The target is CutA, a divalent-cation tolerance protein from Alphaproteobacteria.

Target sequence: MTKALLAYTTISDGEEARKLAHLLLTERIIACANILPPHQAIYRDDEDIHEGFEVGLLLKLLPDQETSLRAAIAKYHPYDIPAFLVWDAQTTTQFHEFLKTSCG

Starting nanobody, numbered sequentially along the chain: QVQLVESGGGVVQPGRSLRLSCAASGFISSIYGMGWYRQAPGKQRELVARIYTDSDYTNYADSVKGRFTISRDNSKNTMYLQMNSLKPEDTAVYYCAARLKGKYHPSDLYWGQGTQVTVSS

In silico complex, binder last:
């Protein structure tokens, strides 16, 4: 099994998600983005608990692209401090080859 | 904290053009994105086009691709929508909207009061 990276962030809506995904793909930082259906988010906003709607983004890339992804998120994401969570993942040889041809 | 004022709406014949303007004022330095939305009678407000401050990325609704062009003039803090080849189905109130950069989560959208565009058959 070969290694991949799964990254997760949340963003304002589907069109902003599409913008971010297209920028990351164009810069070859990621191989794939899954834009999830809108969801209710409940979170602390200053001194209060706030409820709103966001869109989740699942990003698939090579582990050695994590630093580039962090830089691109800092540059392009509409939040100053967005959620940015990463997991190491194992994948098939064929899917890893897709990642290799798409990233870098 | 952000105020948006639209102008340029009117009544035109099918096939003609209009150019909408949206002047932004207030705390505009934190604007992340701006866009045009429209609402026809009895329909929900829909996105027409968006433009962003951090890149050349633009987004258009399928129904307007190739006919409408969004742009901005940073020296005037003004966003434009060039609407060519207008059709009766483009008849709507057009709203300018802006979203400020959020901290951990999204900011709310700021809205203008709207400008009427009517394409008479």
């Amino acid at each position: 099994m070969t290694k991949a990276l799964l990254a997760y962030t949340t963003i304002s809506d589907g069109e902003e998600a599409r913008k971010l995904a297209h920028l990351l793909l164009t810069e070859r930082i990621i191989a794939c983005a899954n834009i999830l259906p809108p969801h209710q988010a409940i979170y602390r906003d200053d001194e209060d608990i706030h409820e709103g709607f966001e869109v989740g983004l699942l990003l698939k890339l090579l582990p050695d692209q994590e630093t580039s992804l962090r830089a691109a998120i800092a540059k392009y994401h509409p939040y100053d401090i967005p959620a940015f969570l990463v997991w190491d993942a194992q994948t098939t040889t064929q899917f890893h080859e897709f990642l290799k041809t798409s990233c870098g | 904290q952000v105020q948006l004022v639209e102008s340029g709406g009117g009544v035109v014949q099918p096939g003609r053009s209009l150019r909408l303007s949206c002047a932004a004022s207030g705390f505009i330095s934190s604007i992340y994105g701006m866009g045009w939305y429209r609402q026809a009678p009895g329909k929900q407000r829909e996105l027409v086009a968006r433009i962003y401050t951090d890149s050349d990325y633009t987004n258009y609704a399928d129904s307007v691709k190739g006919r409408f062009t969004i742009s901005r003039d940073n020296s005037k803090n003004t966003m434009y929508l060039q609407m060519n080849s207008l059709k009766p189905e483009d008849t709507a109130v057009y709203y300018c909207a802006a979203r400020l950069k959020g901290k951990y989560h999204p900011s709310d959208l700021y809205w203008g009061q709207g400008t009427q565009v009517t394409v008479s058959s």

Every structure and outcome here is a computer prediction, with no binding measured.

Q: What does K101V, in the nanobody's CDR3, do to the starting design?

A: The mutant comes out far behind in the prediction, so the start remains our baseline. The lysine rests against target P78 and forms a salt bridge with D80, whereas with valine the nanobody cannot be placed reliably. Lost charge or a change in loop shape could be responsible.

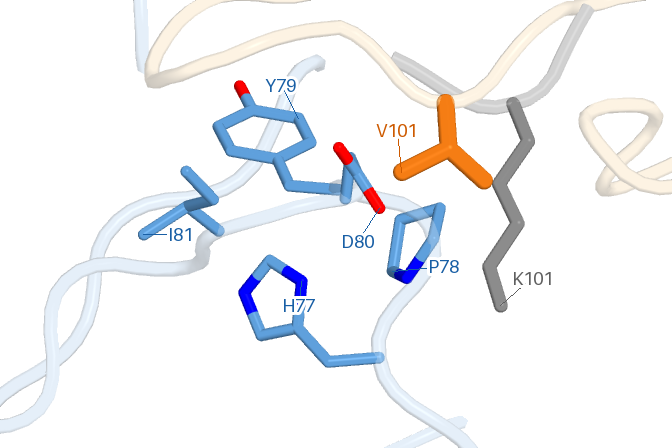
K101V near target P78 and D80, with the old side chain in gray, the new one in orange and target residues in blue. The close-ups each come from a single predicted structure, whose polar contacts are dashed; the text counts only contacts that most of the models share.

Q: How does R99H, also in CDR3, compare?

A: It comes out behind the baseline. Arginine touches target S12 and pairs with the acidic D13 and E16. Histidine, shorter and mostly neutral, keeps no lasting contact, which suggests that reach and positive charge matter here.

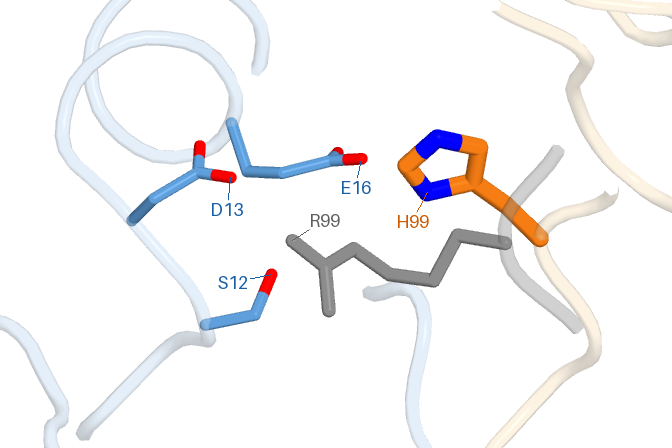
R99H beside target S12, D13 and E16.

Q: What happens with G33W in CDR1?

A: This mutant comes out far ahead and becomes the baseline. Glycine has no stable contact, while tryptophan lies against E16 on a target helix and hydrogen bonds to it. Binder Y52 gives up its own contact with E16, but the large ring probably more than compensates by filling unused space.

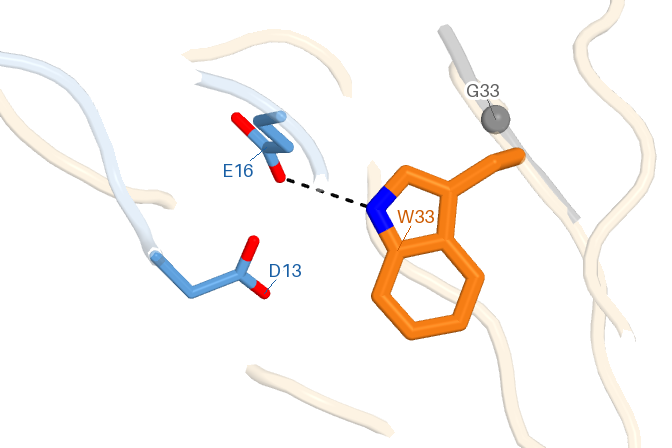
G33W with target D13 and E16.

Q: With W33 in place, what does R50S in CDR2 do?

A: The prediction puts it far behind. In the baseline, R50 forms a salt bridge with target D13 and leans on E15. Serine yields no dependable bound structure, plausibly because a small neutral group cannot complement this acidic patch.

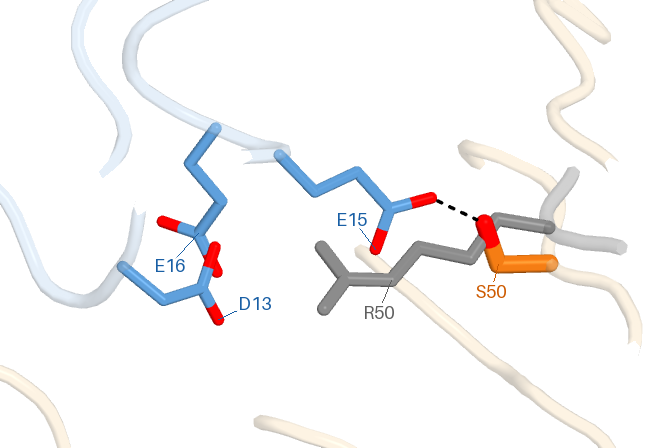
R50S near target D13, E15 and E16.

Q: And R50K, at the same position?

A: Lysine also comes out far behind. It pairs with target E15 instead of D13, and binder Y32 loses its hydrogen bond to target K19. Positive charge alone seems insufficient: arginine's longer side chain and broad, flat tip may be needed to engage D13.

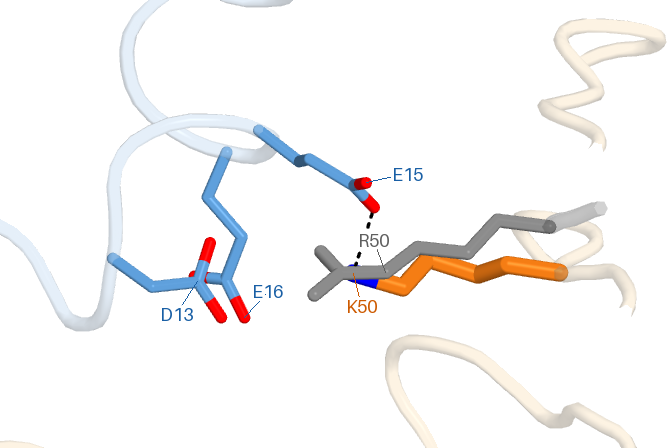
R50K facing target D13, E15 and E16.

Q: How does Y32R in CDR1 fare?

A: It lands far behind the baseline. The tyrosine sits against target E16 and P78 and hydrogen bonds to K19. Arginine keeps P78 and forms a salt bridge with E16, but brings positive charge close to K19, while binder W33 loses its hold on E16. Repulsion and a disturbed neighbor likely outweigh the new pairing.

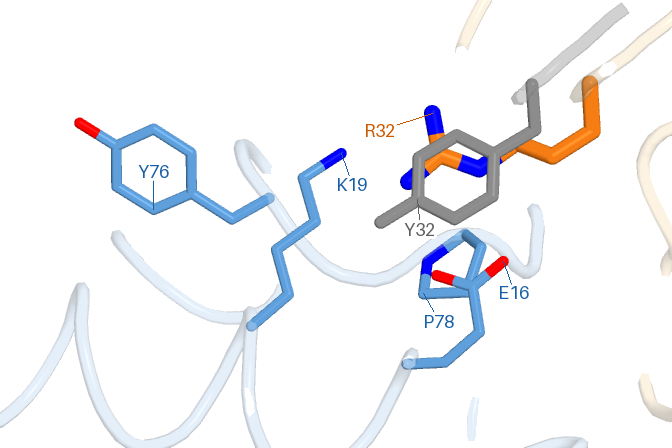
Y32R among target E16, K19, Y76 and P78.

Q: What is the effect of R99G in CDR3?

A: In the prediction, this mutant is far behind. Removing the side chain erases the salt bridges to target D13 and E16, along with the contact to S12. Together with the histidine result, this points to a need for a long, positive residue facing those acids.

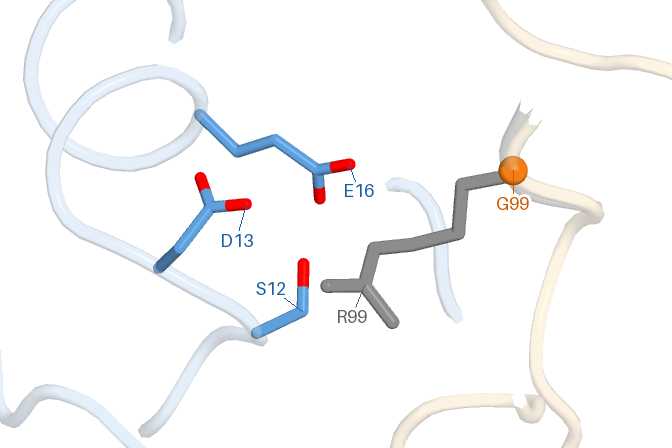
R99G alongside target S12, D13 and E16.

Q: Further along CDR3, what about K103Y?

A: It comes out about level, and the baseline keeps its lysine. Either residue makes backbone-to-backbone hydrogen bonds with D80 and I81 in a target loop. Tyrosine adds packing against both to no clear benefit, so the main chain appears to do the work here.

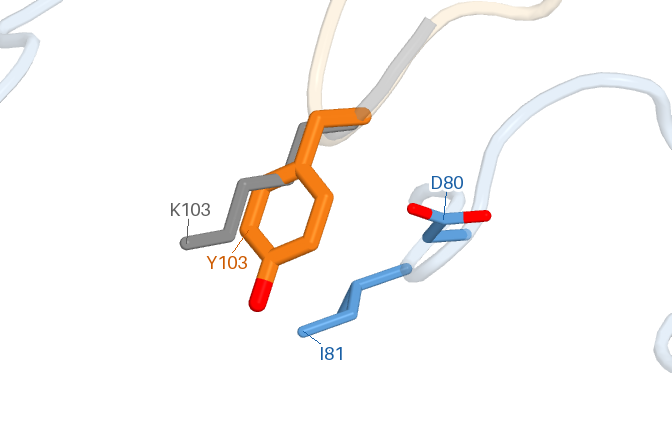
K103Y next to target D80 and I81.

Q: Where does Y57W in CDR2 leave the design?

A: Ahead in the prediction, and W57 joins the baseline. Tyrosine rests on target K19 alone at this stage, while tryptophan spans K19 and H22, about a helical turn apart. Binder Y52 also gains a hydrogen bond to the backbone of target E16. The broader ring probably covers this face of the helix better.

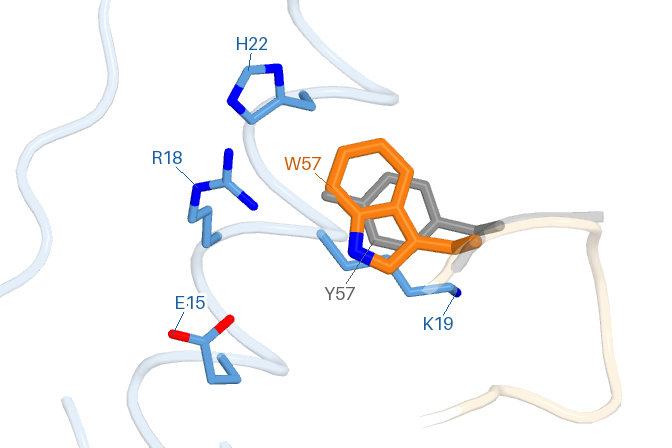
Y57W with target E15, R18, K19 and H22.

Q: What does N59D+S107G, changing CDR2 and CDR3 together, produce?

A: The pair comes out ahead, and both substitutions are carried forward. Binder N59 hydrogen bonds to target E15; aspartate drops that bond, stays against E15 and forms a salt bridge with R18. Binder R50 also gains a salt bridge to target E15. Position 107 has no persistent contact as either serine or glycine. Better charge pairing is a plausible cause, but this mutant cannot separate the two substitutions.

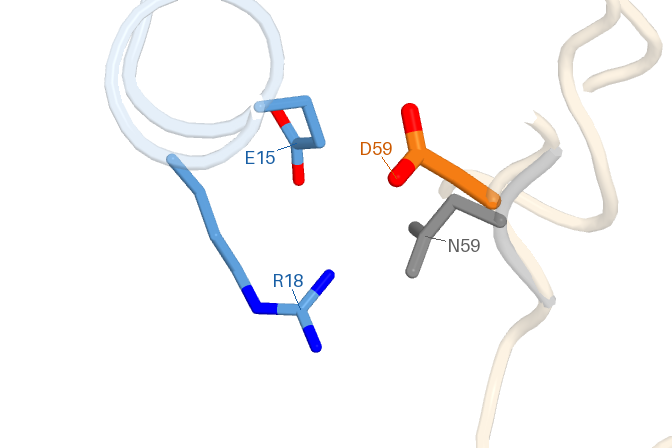
N59D near target E15 and R18.

Q: How does the new baseline respond to D54Q in CDR2?

A: The mutant falls far behind. Aspartate forms a salt bridge with target K19, whereas neutral glutamine finds no steady partner. Binder Y32, W57 and D59 also lose their links to target K19, H22 and R18, respectively. The aspartate may therefore help seat the surrounding loops on the helix.

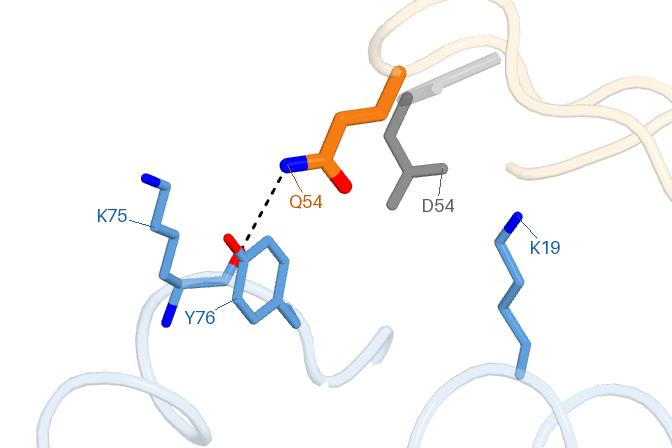
D54Q with target K19, K75 and Y76.

Q: What comes of H105A in CDR3?

A: The prediction is roughly a tie, so histidine stays. Both residues touch Y43 on a target strand, and in the mutant binder Y104 picks up a contact with target D45. The histidine ring seems dispensable.

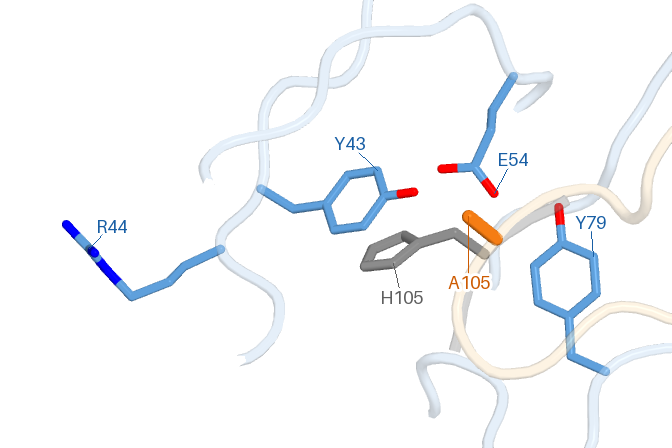
H105A near target Y43, R44, E54 and Y79.

Q: Back in CDR2, how does R50N do?

A: It comes out far behind. Arginine now forms salt bridges with both target D13 and E15, and with asparagine no trustworthy arrangement of the complex emerges. Taken with serine and lysine, this suggests that the site depends on arginine's shape as well as its charge.

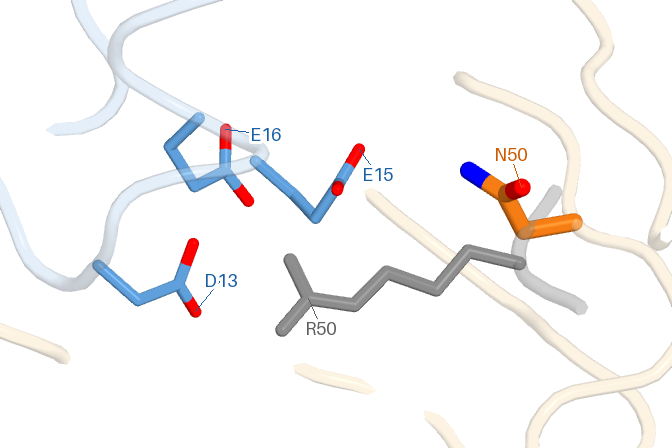
R50N beside target D13, E15 and E16.

Q: What about the CDR2 combination Y52F+D59N?

A: This one finishes behind the baseline. Phenylalanine preserves the ring's contact with target K19 and adds one with E16. Asparagine trades the salt bridge to target R18 for a hydrogen bond to E15. That trade fits the idea that D59 is useful, although the missing hydroxyl at 52 could also contribute.

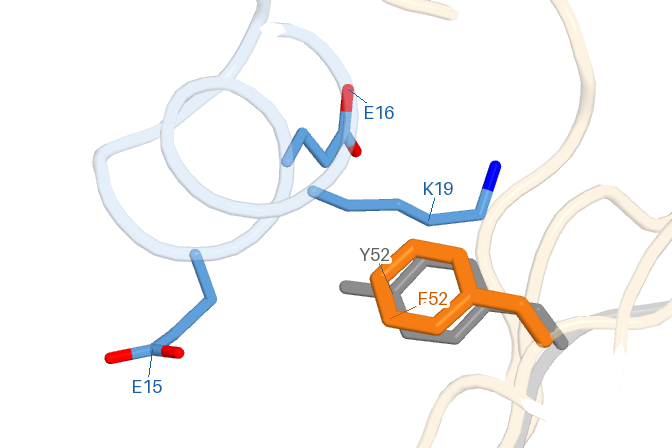
Y52F with target E15, E16 and K19.

Q: How does G102L+H105I play out in CDR3?

A: The double mutant comes out far behind. Glycine's backbone hydrogen bonds to the backbones of target P78 and D80; leucine loses the P78 bond while touching Y79. Isoleucine keeps the contact with target Y43 and adds E54. Since position 105 tolerates alanine, lost backbone freedom at 102 is the likelier cause, though neither substitution is tested alone.

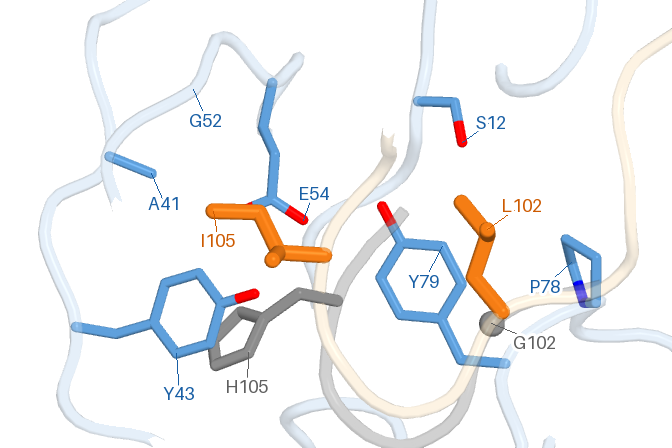
G102L+H105I amid target Y43, E54, P78 and Y79.

Q: What does W57D do in CDR2?

A: It drops far behind in the prediction. Aspartate forms a salt bridge with target K19 but gives up the ring's coverage of K19 and H22. Binder D59 ends up near the like charge of target E15, and binder W33 and L47 lose their packing. An extra charge pair apparently cannot replace a broad aromatic surface.

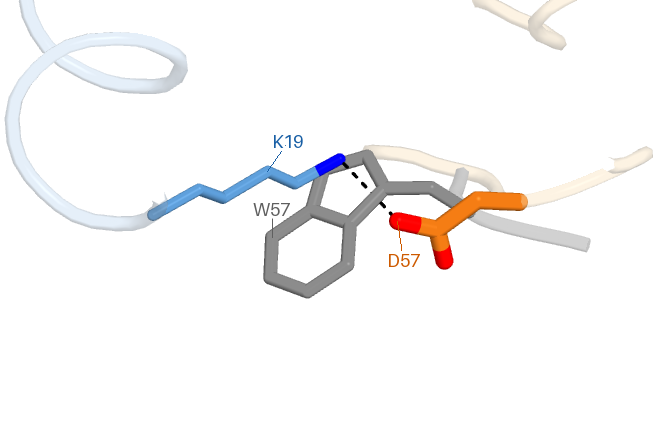
W57D at target K19, with the old binder overlaid on the new pose.

Q: And W57Y, which restores the starting residue?

A: Tyrosine comes out behind, so tryptophan is retained. The smaller ring stays on target K19 and hydrogen bonds to R18, but no longer reaches H22. This agrees with the earlier swap in the opposite direction and suggests that covering the helix is worth more than the added hydrogen bond.

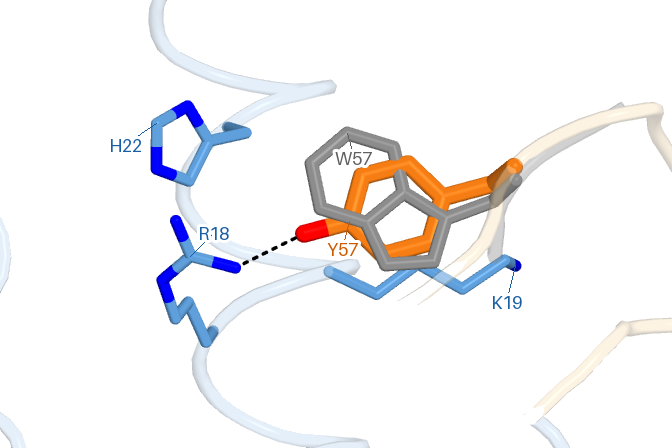
W57Y alongside target R18, K19 and H22.

Q: In the same loop, what is the result of Y52G?

A: The prediction places it far behind. Tyrosine lies against target K19, and glycine leaves nothing in its place. Binder Y32 and D54 lose their polar links to K19 as well, and W57 slips off target H22. The ring probably organizes this whole cluster.

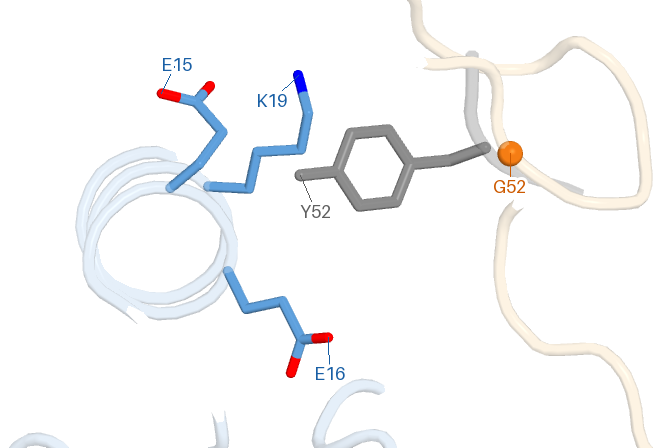
Y52G near target E15, E16 and K19.

The best design in the series is G33W+Y57W+N59D+S107G. It comes out far ahead of the start, and its interface is predicted with confidence.

Final sequence: QVQLVESGGGVVQPGRSLRLSCAASGFISSIYWMGWYRQAPGKQRELVARIYTDSDWTDYADSVKGRFTISRDNSKNTMYLQMNSLKPEDTAVYYCAARLKGKYHPGDLYWGQGTQVTVSS

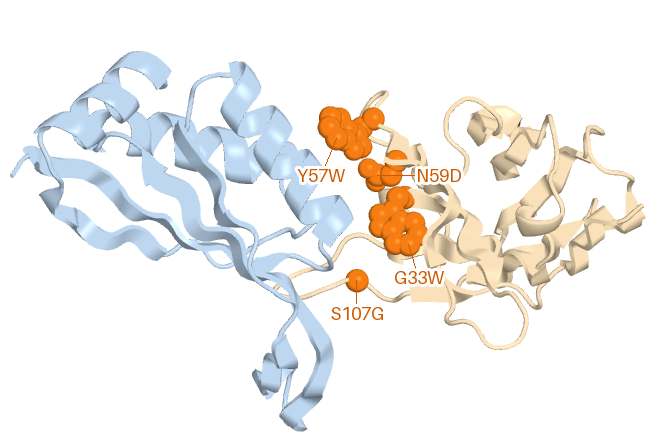
The whole final complex, with CutA in pale blue, the nanobody in pale orange and the side chains that differ from the start as orange spheres.

For a binder to this face of CutA, the predictions favor arginines at 50 and 99, opposite the target's acidic D13, E15 and E16. Even lysine is a poor stand-in at 50. Along the target helix they favor aromatic side chains: binder W33 on E16, Y32 touching E16 and K19, Y52 on K19, and W57 across K19 and H22. Acidic residues suit particular spots, with binder D54 meeting target K19 and, on evidence from paired substitutions only, D59 meeting R18.

In CDR3, the favored designs use the backbone of 102 and 103 to hold the target loop from P78 to I81. Glycine is the safer choice at 102, and lysine at 101, although the final contacts do not explain that lysine's importance. There is some latitude at 103 and 105, which accept tyrosine and alanine, respectively.

The predictions argue against replacing either arginine, neutralizing D54, removing the rings at 52 or 57, or placing positive charge at 32, close to target K19. A new salt bridge is no guarantee of better predicted binding, especially when neighboring contacts are lost along with it.